Client: My target is the probable chemoreceptor glutamine deamidase CheD, from bacteria: MDLVVDIADFQVSADPRADLVTYSLGSCVGVSIWDPEAKVGGMIHYMLPESAISPEKAKLNPAMFGDTGIPALFRAAYQLGAIKKRLIVKVAGGSSLLDDNGTFNIGKRNYILLRKIFWKNGILIDSEDVGGAVSRTMRLCIGSGRVSIKSRNREVEL

The starting binder is: QFFFIFLTGGNTEESLRADYKKLKREYRKLRKSLSPDDLEDLATFALQFAMYLYVKTGDRSLEKDIRAFKRELKALQ

Co-folded model of the target and the binder:
């Protein structure tokens, strides 16, 4: 069963038959977390790094921004029994689609913000598929913790 | 990347709206002739641009565009 994580949203699940899937990761960043003991998984698809650009939208939808959405994802996983030190973290996205002048650099900025949050909180990224100039689909199987990334003619397991 | 869309790349509301108008014009021209992979990349970029502009301006007219880009991407899934 596919649980679709929309842009500017996150989900968590403990259902071993479910997959969390997010499509169309461009400059946005997808983060999967998985606790192999609790069998809890989560995924966020955030689009902008810092909530300061629109504090009111961040109140209504924390998942839109990395700085508010990433903590919300972890807290939701904890409520299902996940423990921080057990979480396996995988990252995808942050590409520069059609931006040959590098004008927005939103993908790079999203990734830098993520690294800053994880360094401050002692969280290690297990594996990643970031940057470049492609859109990506990220899938987490809750039952196994397998994460796959699909882009054009390419599919890889992280 | 079988196409380039020249954008000014400015960060002012005026520049962003001009770039978005150009992006929409090119999207309408290309969408019927692009491969599924190229259309996915174009629609992904267009969705992200529209959402960014929406966040910066609060312009509700962008909501219709955002829904249309999301529908296109869903059809490609």
């Amino acid at each position: 069963m596919d649980l679709v994580v929309d842009i500017a949203d996150f989900q968590v699940s403990a259902d071993p038959r479910a997959d969390l899937v997010t499509y169309s990761l461009g400059s946005c960043v997808g983060v999967s977390i998985w606790d192999p003991e609790a069998k809890v998984g989560g995924m966020i698809h955030y689009m902008l790094p810092e909530s300061a650009i629109s504090p009111e939208k961040a109140k209504l939808n924390p998942a839109m921004f990395g700085d508010t959405g990433i903590p919300a994802l972890f807290r939701a996983a904890y409520q299902l029994g996940a423990i921080k030190k057990r979480l396996i973290v995988k990252v995808a996205g942050g590409s520069s689609l059609l931006d040959d002048n590098g004008t927005f650099n939103i993908g790079k900025r999203n990734y830098i913000l993520l690294r800053k949050i994880f360094w401050k909180n002692g969280i290690l990224i297990d594996s990643e598929d970031v940057g470049g100039a492609v859109s990506r689909t990220m899938r987490l199987c809750i039952g196994s913790g397998r994460v796959s990334i699909k882009s054009r003619n390419r599919e890889v397991e992280l | 990347q079988f196409f380039f869309i020249f954008l000014t790349g400015g960060n002012t509301e005026e520049s962003l709206r001009a770039d978005y108008k150009k992006l929409k014009r090119e999207y309408r021209k290309l969408r019927k002739s692009l491969s599924p992979d190229d259309l996915e990349d174009l629609a992904t970029f267009a969705l992200q641009f529209a959402m960014y502009l929406y966040v910066k301006t609060g312009d509700r007219s962008l909501e219709k565009d955002i829904r249309a880009f999301k529908r296109e991407l869903k059809a490609l899934q």

Consultant: The structures here are computed rather than measured, so every effect on binding is a prediction.

Client: How does a design with Phe6Ile, Glu40Gly and Phe49Asn compare with the starting binder in affinity?

Consultant: It is predicted to match it closely. Binder positions 6 and 40 only graze the target, before and after. Asn49 gives up the phenylalanine's packing on target Phe104, but binder Asn11 now rests there, which may compensate. The starting binder remains the working design.

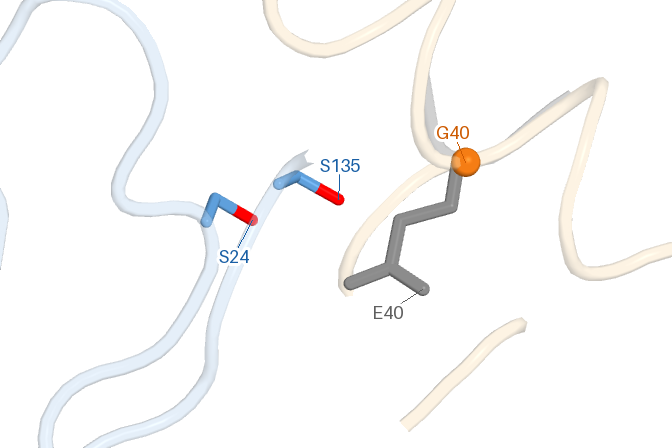
Glu40Gly near target Ser24 and Ser135, with the old side chain gray, the new one orange and target residues blue. Here and below, any dashes link polar atoms that lie close in one sampled model; the text follows the consensus of the predictions, so the two can differ.

Client: Do Phe2Tyr, Asp38Arg and Leu73Gln leave affinity intact?

Consultant: No, predicted affinity drops. Asp38, on the binder's second helix, forms a salt bridge with target Arg152, whereas arginine puts two positive charges together. That repulsion is the likeliest cause, since positions 2 and 73 make little or no contact either way.

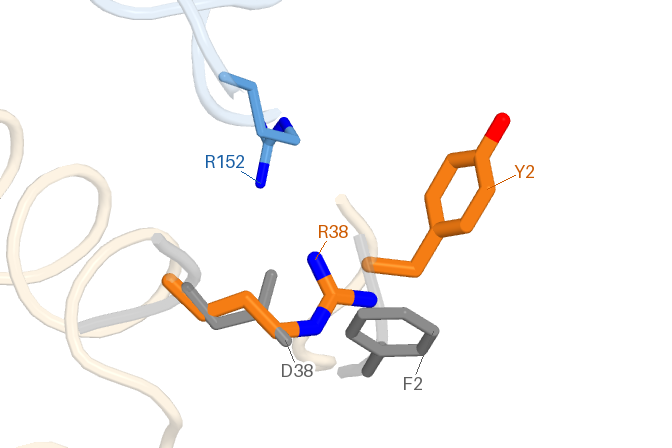
Asp38Arg and Phe2Tyr, shown with target Arg152.

Client: Can I order Phe4Lys, Glu40Asp and Gln48Tyr without worrying about losing binding?

Consultant: Yes, predicted binding holds steady, though the working design stays unchanged. Binder Gln48 lies against the target's Gly26–Cys28 loop and hydrogen-bonds to Ser27. Tyrosine trades those bonds for one to the backbone of target Met47, plus packing on Met47, Phe104 and Ile106. Binder Lys4 adds a salt bridge to target Asp100, and position 40 remains peripheral. Gains and losses may cancel.

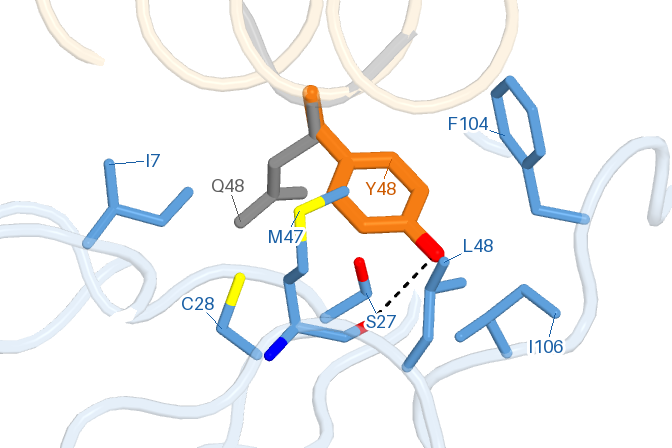
Gln48Tyr among target residues including Ser27, Cys28, Met47 and Phe104.

Client: What is the expected binding outcome of Val55Arg?

Consultant: Probably greatly diminished binding. Val55, on the binder's second helix, nestles against target Leu48, Ile53, Lys57 and Met64. With arginine, no reliable bound arrangement emerges, so its contacts are unknown. A long, positive side chain presumably suits neither this largely greasy patch nor the nearby lysine.

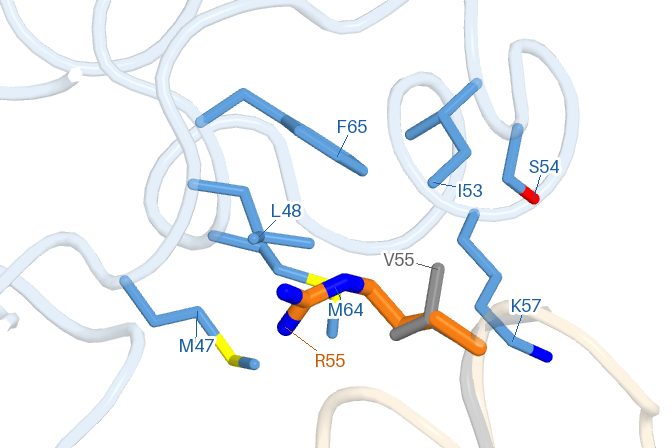
Val55Arg overlaid on the earlier design's pose, near target Leu48, Ile53, Lys57 and Met64.

Client: I'm tempted to drop the design with Gly9Tyr, Asp38Glu and Leu73Ser from the panel. Would that mean missing a better binder?

Consultant: No, drop it; predicted binding declines sharply. Binder Tyr9 gains packing on target Asp100 and Phe104 and a hydrogen bond to the Leu98 backbone, while binder Ser73 bonds to target Ser24. Yet Glu38, despite keeping its charge, loses the bridge to target Arg152. Side-chain length may matter there, although removing a flexible glycine or a helical leucine could also hurt.

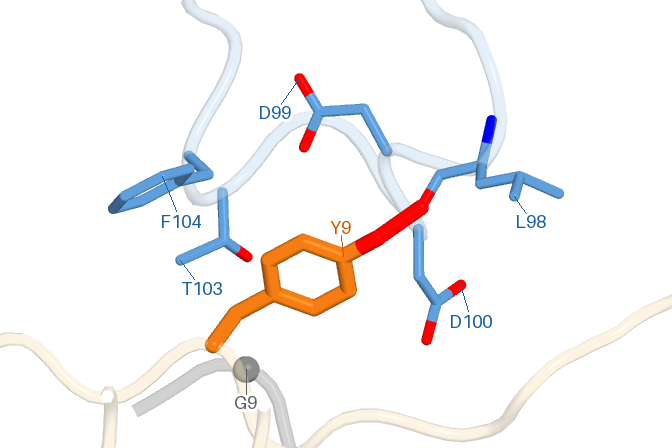
Gly9Tyr beside target Leu98, Asp100 and Phe104.

Client: How do Phe4Leu, Asp41Glu and Thr44Met together compare with the working design?

Consultant: They are predicted to fall far short. Binder Asp41 hydrogen-bonds to the side chain and backbone of target Ser135 and pairs with Arg152; glutamate keeps only the packing on Leu97. The bulkier Met44 reaches target Gly26, while binder Gln48 loses contact with that glycine and its bond to the Ser27 backbone. Position 4 loses only a glancing contact. I suspect the longer side chains unsettle the second helix, but their effects cannot be separated.

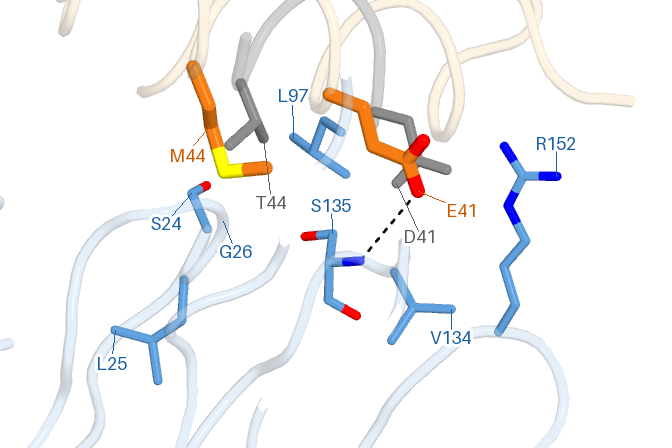
Thr44Met and Asp41Glu with target Ser24, Gly26, Leu97, Ser135 and Arg152.

Client: Is affinity preserved with Asp41Thr, Lys70Pro and Gln77Met?

Consultant: No, predicted affinity drops steeply, and the binder cannot be placed with confidence. Threonine lacks the charge that binder Asp41 offers target Arg152. Proline could disrupt the binder's third helix, and Met77 replaces a residue resting on target Tyr23. Any of these might contribute.

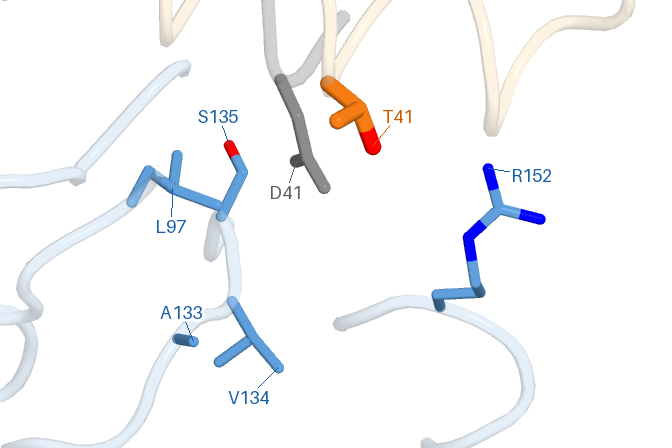
Asp41Thr near target Leu97, Ser135 and Arg152.

Client: Can I order Asp38His alone without risking binding?

Consultant: No, binding is predicted to drop. Histidine still touches target Arg152, but the salt bridge is gone. This single replacement suggests that the charge pairing matters, consistent with arginine and glutamate also losing it.

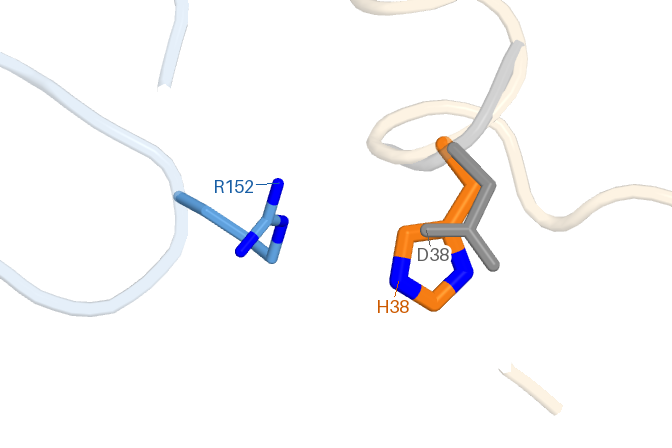
Asp38His beside target Arg152.

Client: What should I expect from Gln48Glu?

Consultant: Probably improved binding. Binder Glu48 keeps glutamine's packing and its bonds to target Ser27, and now also hydrogen-bonds to the backbone of Gly26 and Cys28. A carboxylate accepts hydrogen bonds through both oxygens, so it plausibly suits the loop's backbone NH groups better than an amide does. This becomes the working design.

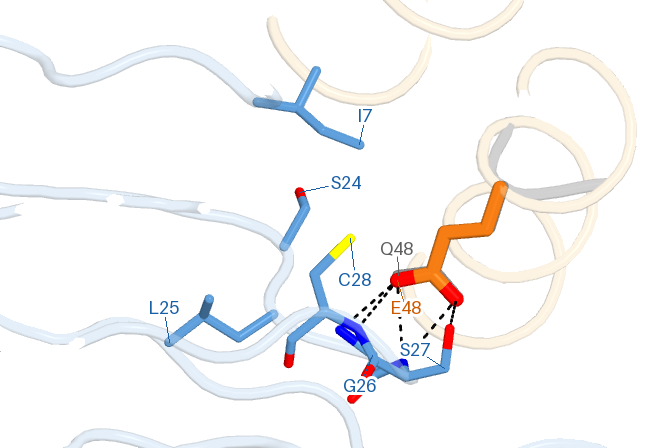
Gln48Glu at the target loop containing Gly26, Ser27 and Cys28.

Client: Would I miss a better binder by skipping Phe2Lys, Gly58Asp and Gln77Arg?

Consultant: Yes, keep that design; it is predicted to bind better. Binder Asp58, just past the second helix, forms a salt bridge with target Lys57, where glycine made no lasting contact. Lys2 hydrogen-bonds to the backbone of target Ala133, though it sits near the like-charged Arg152. Arg77 preserves the packing on target Tyr23. The new polar contacts may explain the gain, but none is tested alone. All three replacements join Glu48 in the working design.

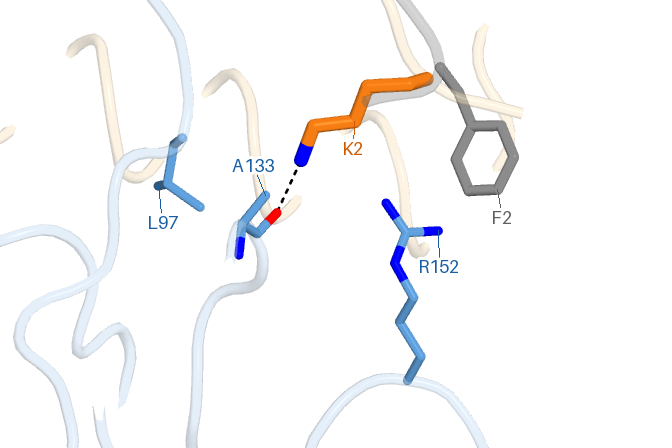
Phe2Lys near target Leu97, Ala133 and Arg152.

Client: How does adding Thr8Ser, Tyr20Ala and Glu48Asp compare with that working design?

Consultant: It is predicted to fall short. Binder Asp48 still bonds to target Ser27, but loses the bonds to Gly26 and Cys28 and the packing along that loop. Aspartate is probably too short to reach as well as glutamate. Positions 8 and 20 have little or no target contact, although removing Tyr20 might affect the binder's own fold.

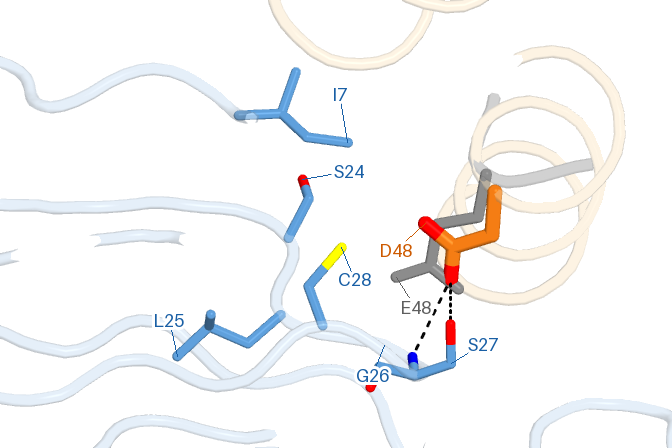
Glu48Asp by target Gly26, Ser27 and Cys28.

Client: Does Glu14Ala leave affinity intact?

Consultant: Yes, predicted affinity is intact. Neither side chain at this position in the binder's first helix engages the target, which probably explains the tolerance. The working design keeps Glu14.

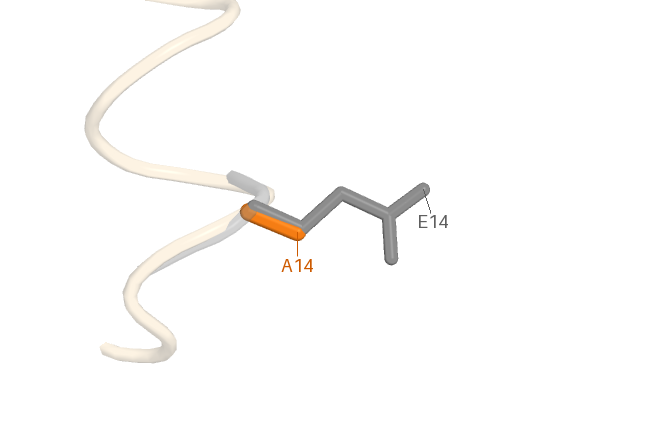
Glu14Ala, with no target residue near enough to be drawn.

Client: Can I order Met51Gln without losing binding?

Consultant: No, the prediction is weaker binding. Met51, on the binder's second helix, fits against target Ile7 and Met47, and glutamine retains only Met47. The two side chains are similar in length, so the polar amide is probably a poorer partner for these hydrophobic residues.

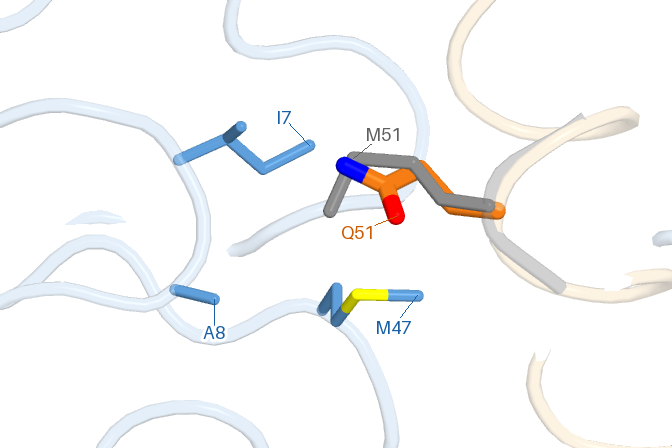
Met51Gln near target Ile7, Ala8 and Met47.

Client: What is the expected outcome of Asn11Asp?

Consultant: Probably unchanged binding. In this binder loop, asparagine just brushes target Thr103, while aspartate leans on Phe104. The new charge finds no partner on the target, which may be why nothing is gained. Asn11 stays.

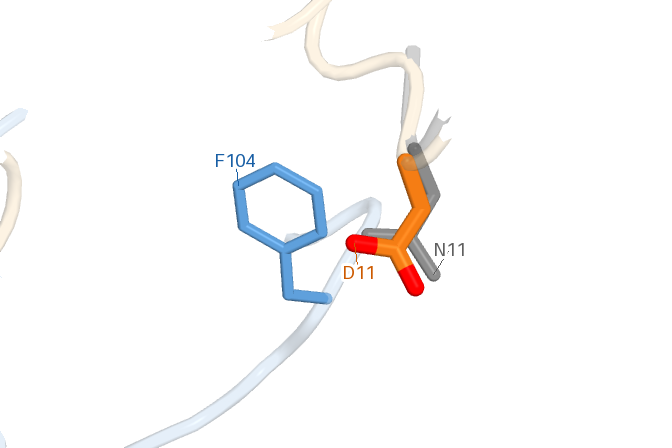
Asn11Asp beside target Phe104.

Client: If I drop Gln1Ser, Leu30Gln and Ala43Ser from the panel, do I miss a better binder?

Consultant: No, that design is predicted to bind about the same, so it is not carried forward. These positions, at the binder's N-terminus and in its first and second helices, make no sustained target contact before or after.

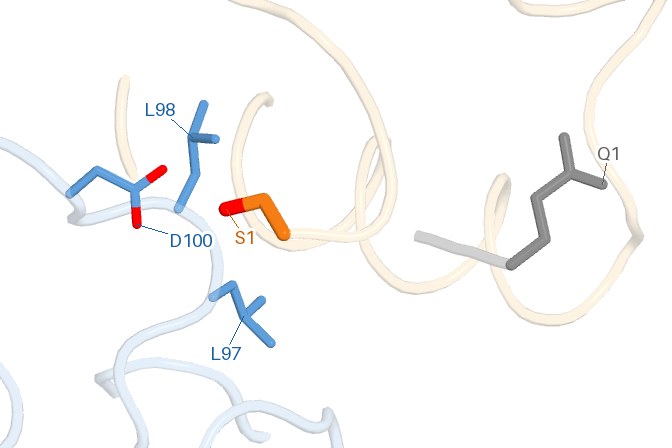
Gln1Ser, with the old binder overlaid on the new pose, near target Leu97, Leu98 and Asp100.

Client: How do Phe6Ser, Leu23Ile and Arg28Asp compare with the working design?

Consultant: Predicted affinity matches it closely. Binder Ser6 gains a hydrogen bond to target Asp100, where phenylalanine only skimmed Asn101. Nearby contacts reshuffle: binder Phe4 takes over packing on target Leu98 from Ile5, and binder Leu7 loses its bond to target Asn101. These shifts may balance, and binder positions 23 and 28 stay clear of the target. The working design is unchanged.

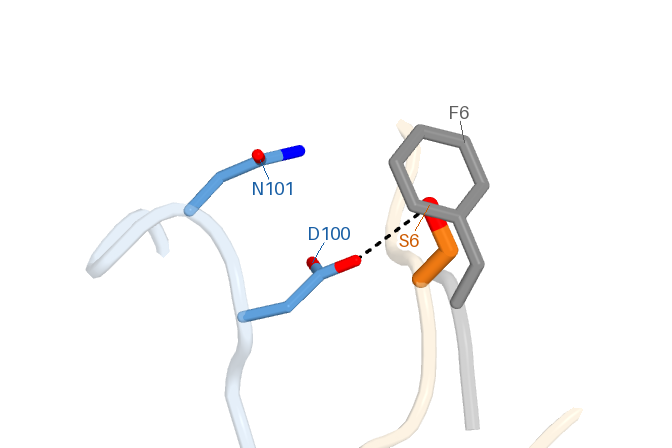
Phe6Ser near target Asp100 and Asn101.

Client: Which design is best overall?

Consultant: The one carrying Phe2Lys, Gln48Glu, Gly58Asp and Gln77Arg. It has a confidently modelled interface and is predicted to bind far better than the starting binder.

Its sequence is: QKFFIFLTGGNTEESLRADYKKLKREYRKLRKSLSPDDLEDLATFALEFAMYLYVKTDDRSLEKDIRAFKRELKALR

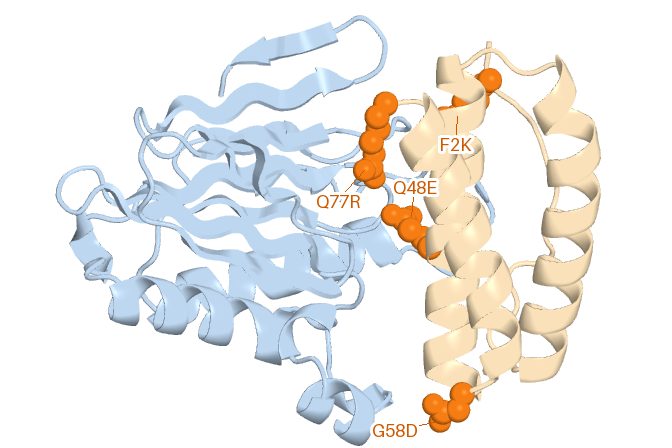
The whole final complex, with the target pale blue, the binder pale orange and side chains that differ from the start as orange spheres.

Client: What does this target want from a binder?

Consultant: The predictions favor an interface carried by the binder's second helix, with acidic side chains of the appropriate length. Glutamate at 48 suits the backbone of the target's Gly26–Cys28 loop. Aspartates at 38 and 41 pair with target Arg152, and Asp41 also holds Ser135. Asp58 opposite target Lys57 looks useful, though its support comes only alongside Lys2 and Arg77.

They also favor hydrophobic side chains at binder positions 51 and 55: methionine against target Ile7 and Met47, and valine against Leu48 and Ile53. Binder Phe45 and Tyr52 cover the target's Leu97–Leu98 and Phe104–Ile106 surfaces, but neither is varied here. Binder positions 1, 6, 11, 14, 30 and 40 appear tolerant.

Avoid arginine at 55, a polar amide at 51 and losing the salt bridge at 38. On the less certain evidence of combined replacements, also avoid changing Asp41, enlarging Thr44, shortening Glu48 or putting proline in the third helix. Even swaps between aspartate and glutamate lose modelled contacts at 38, 41 and 48, so match reach as well as charge.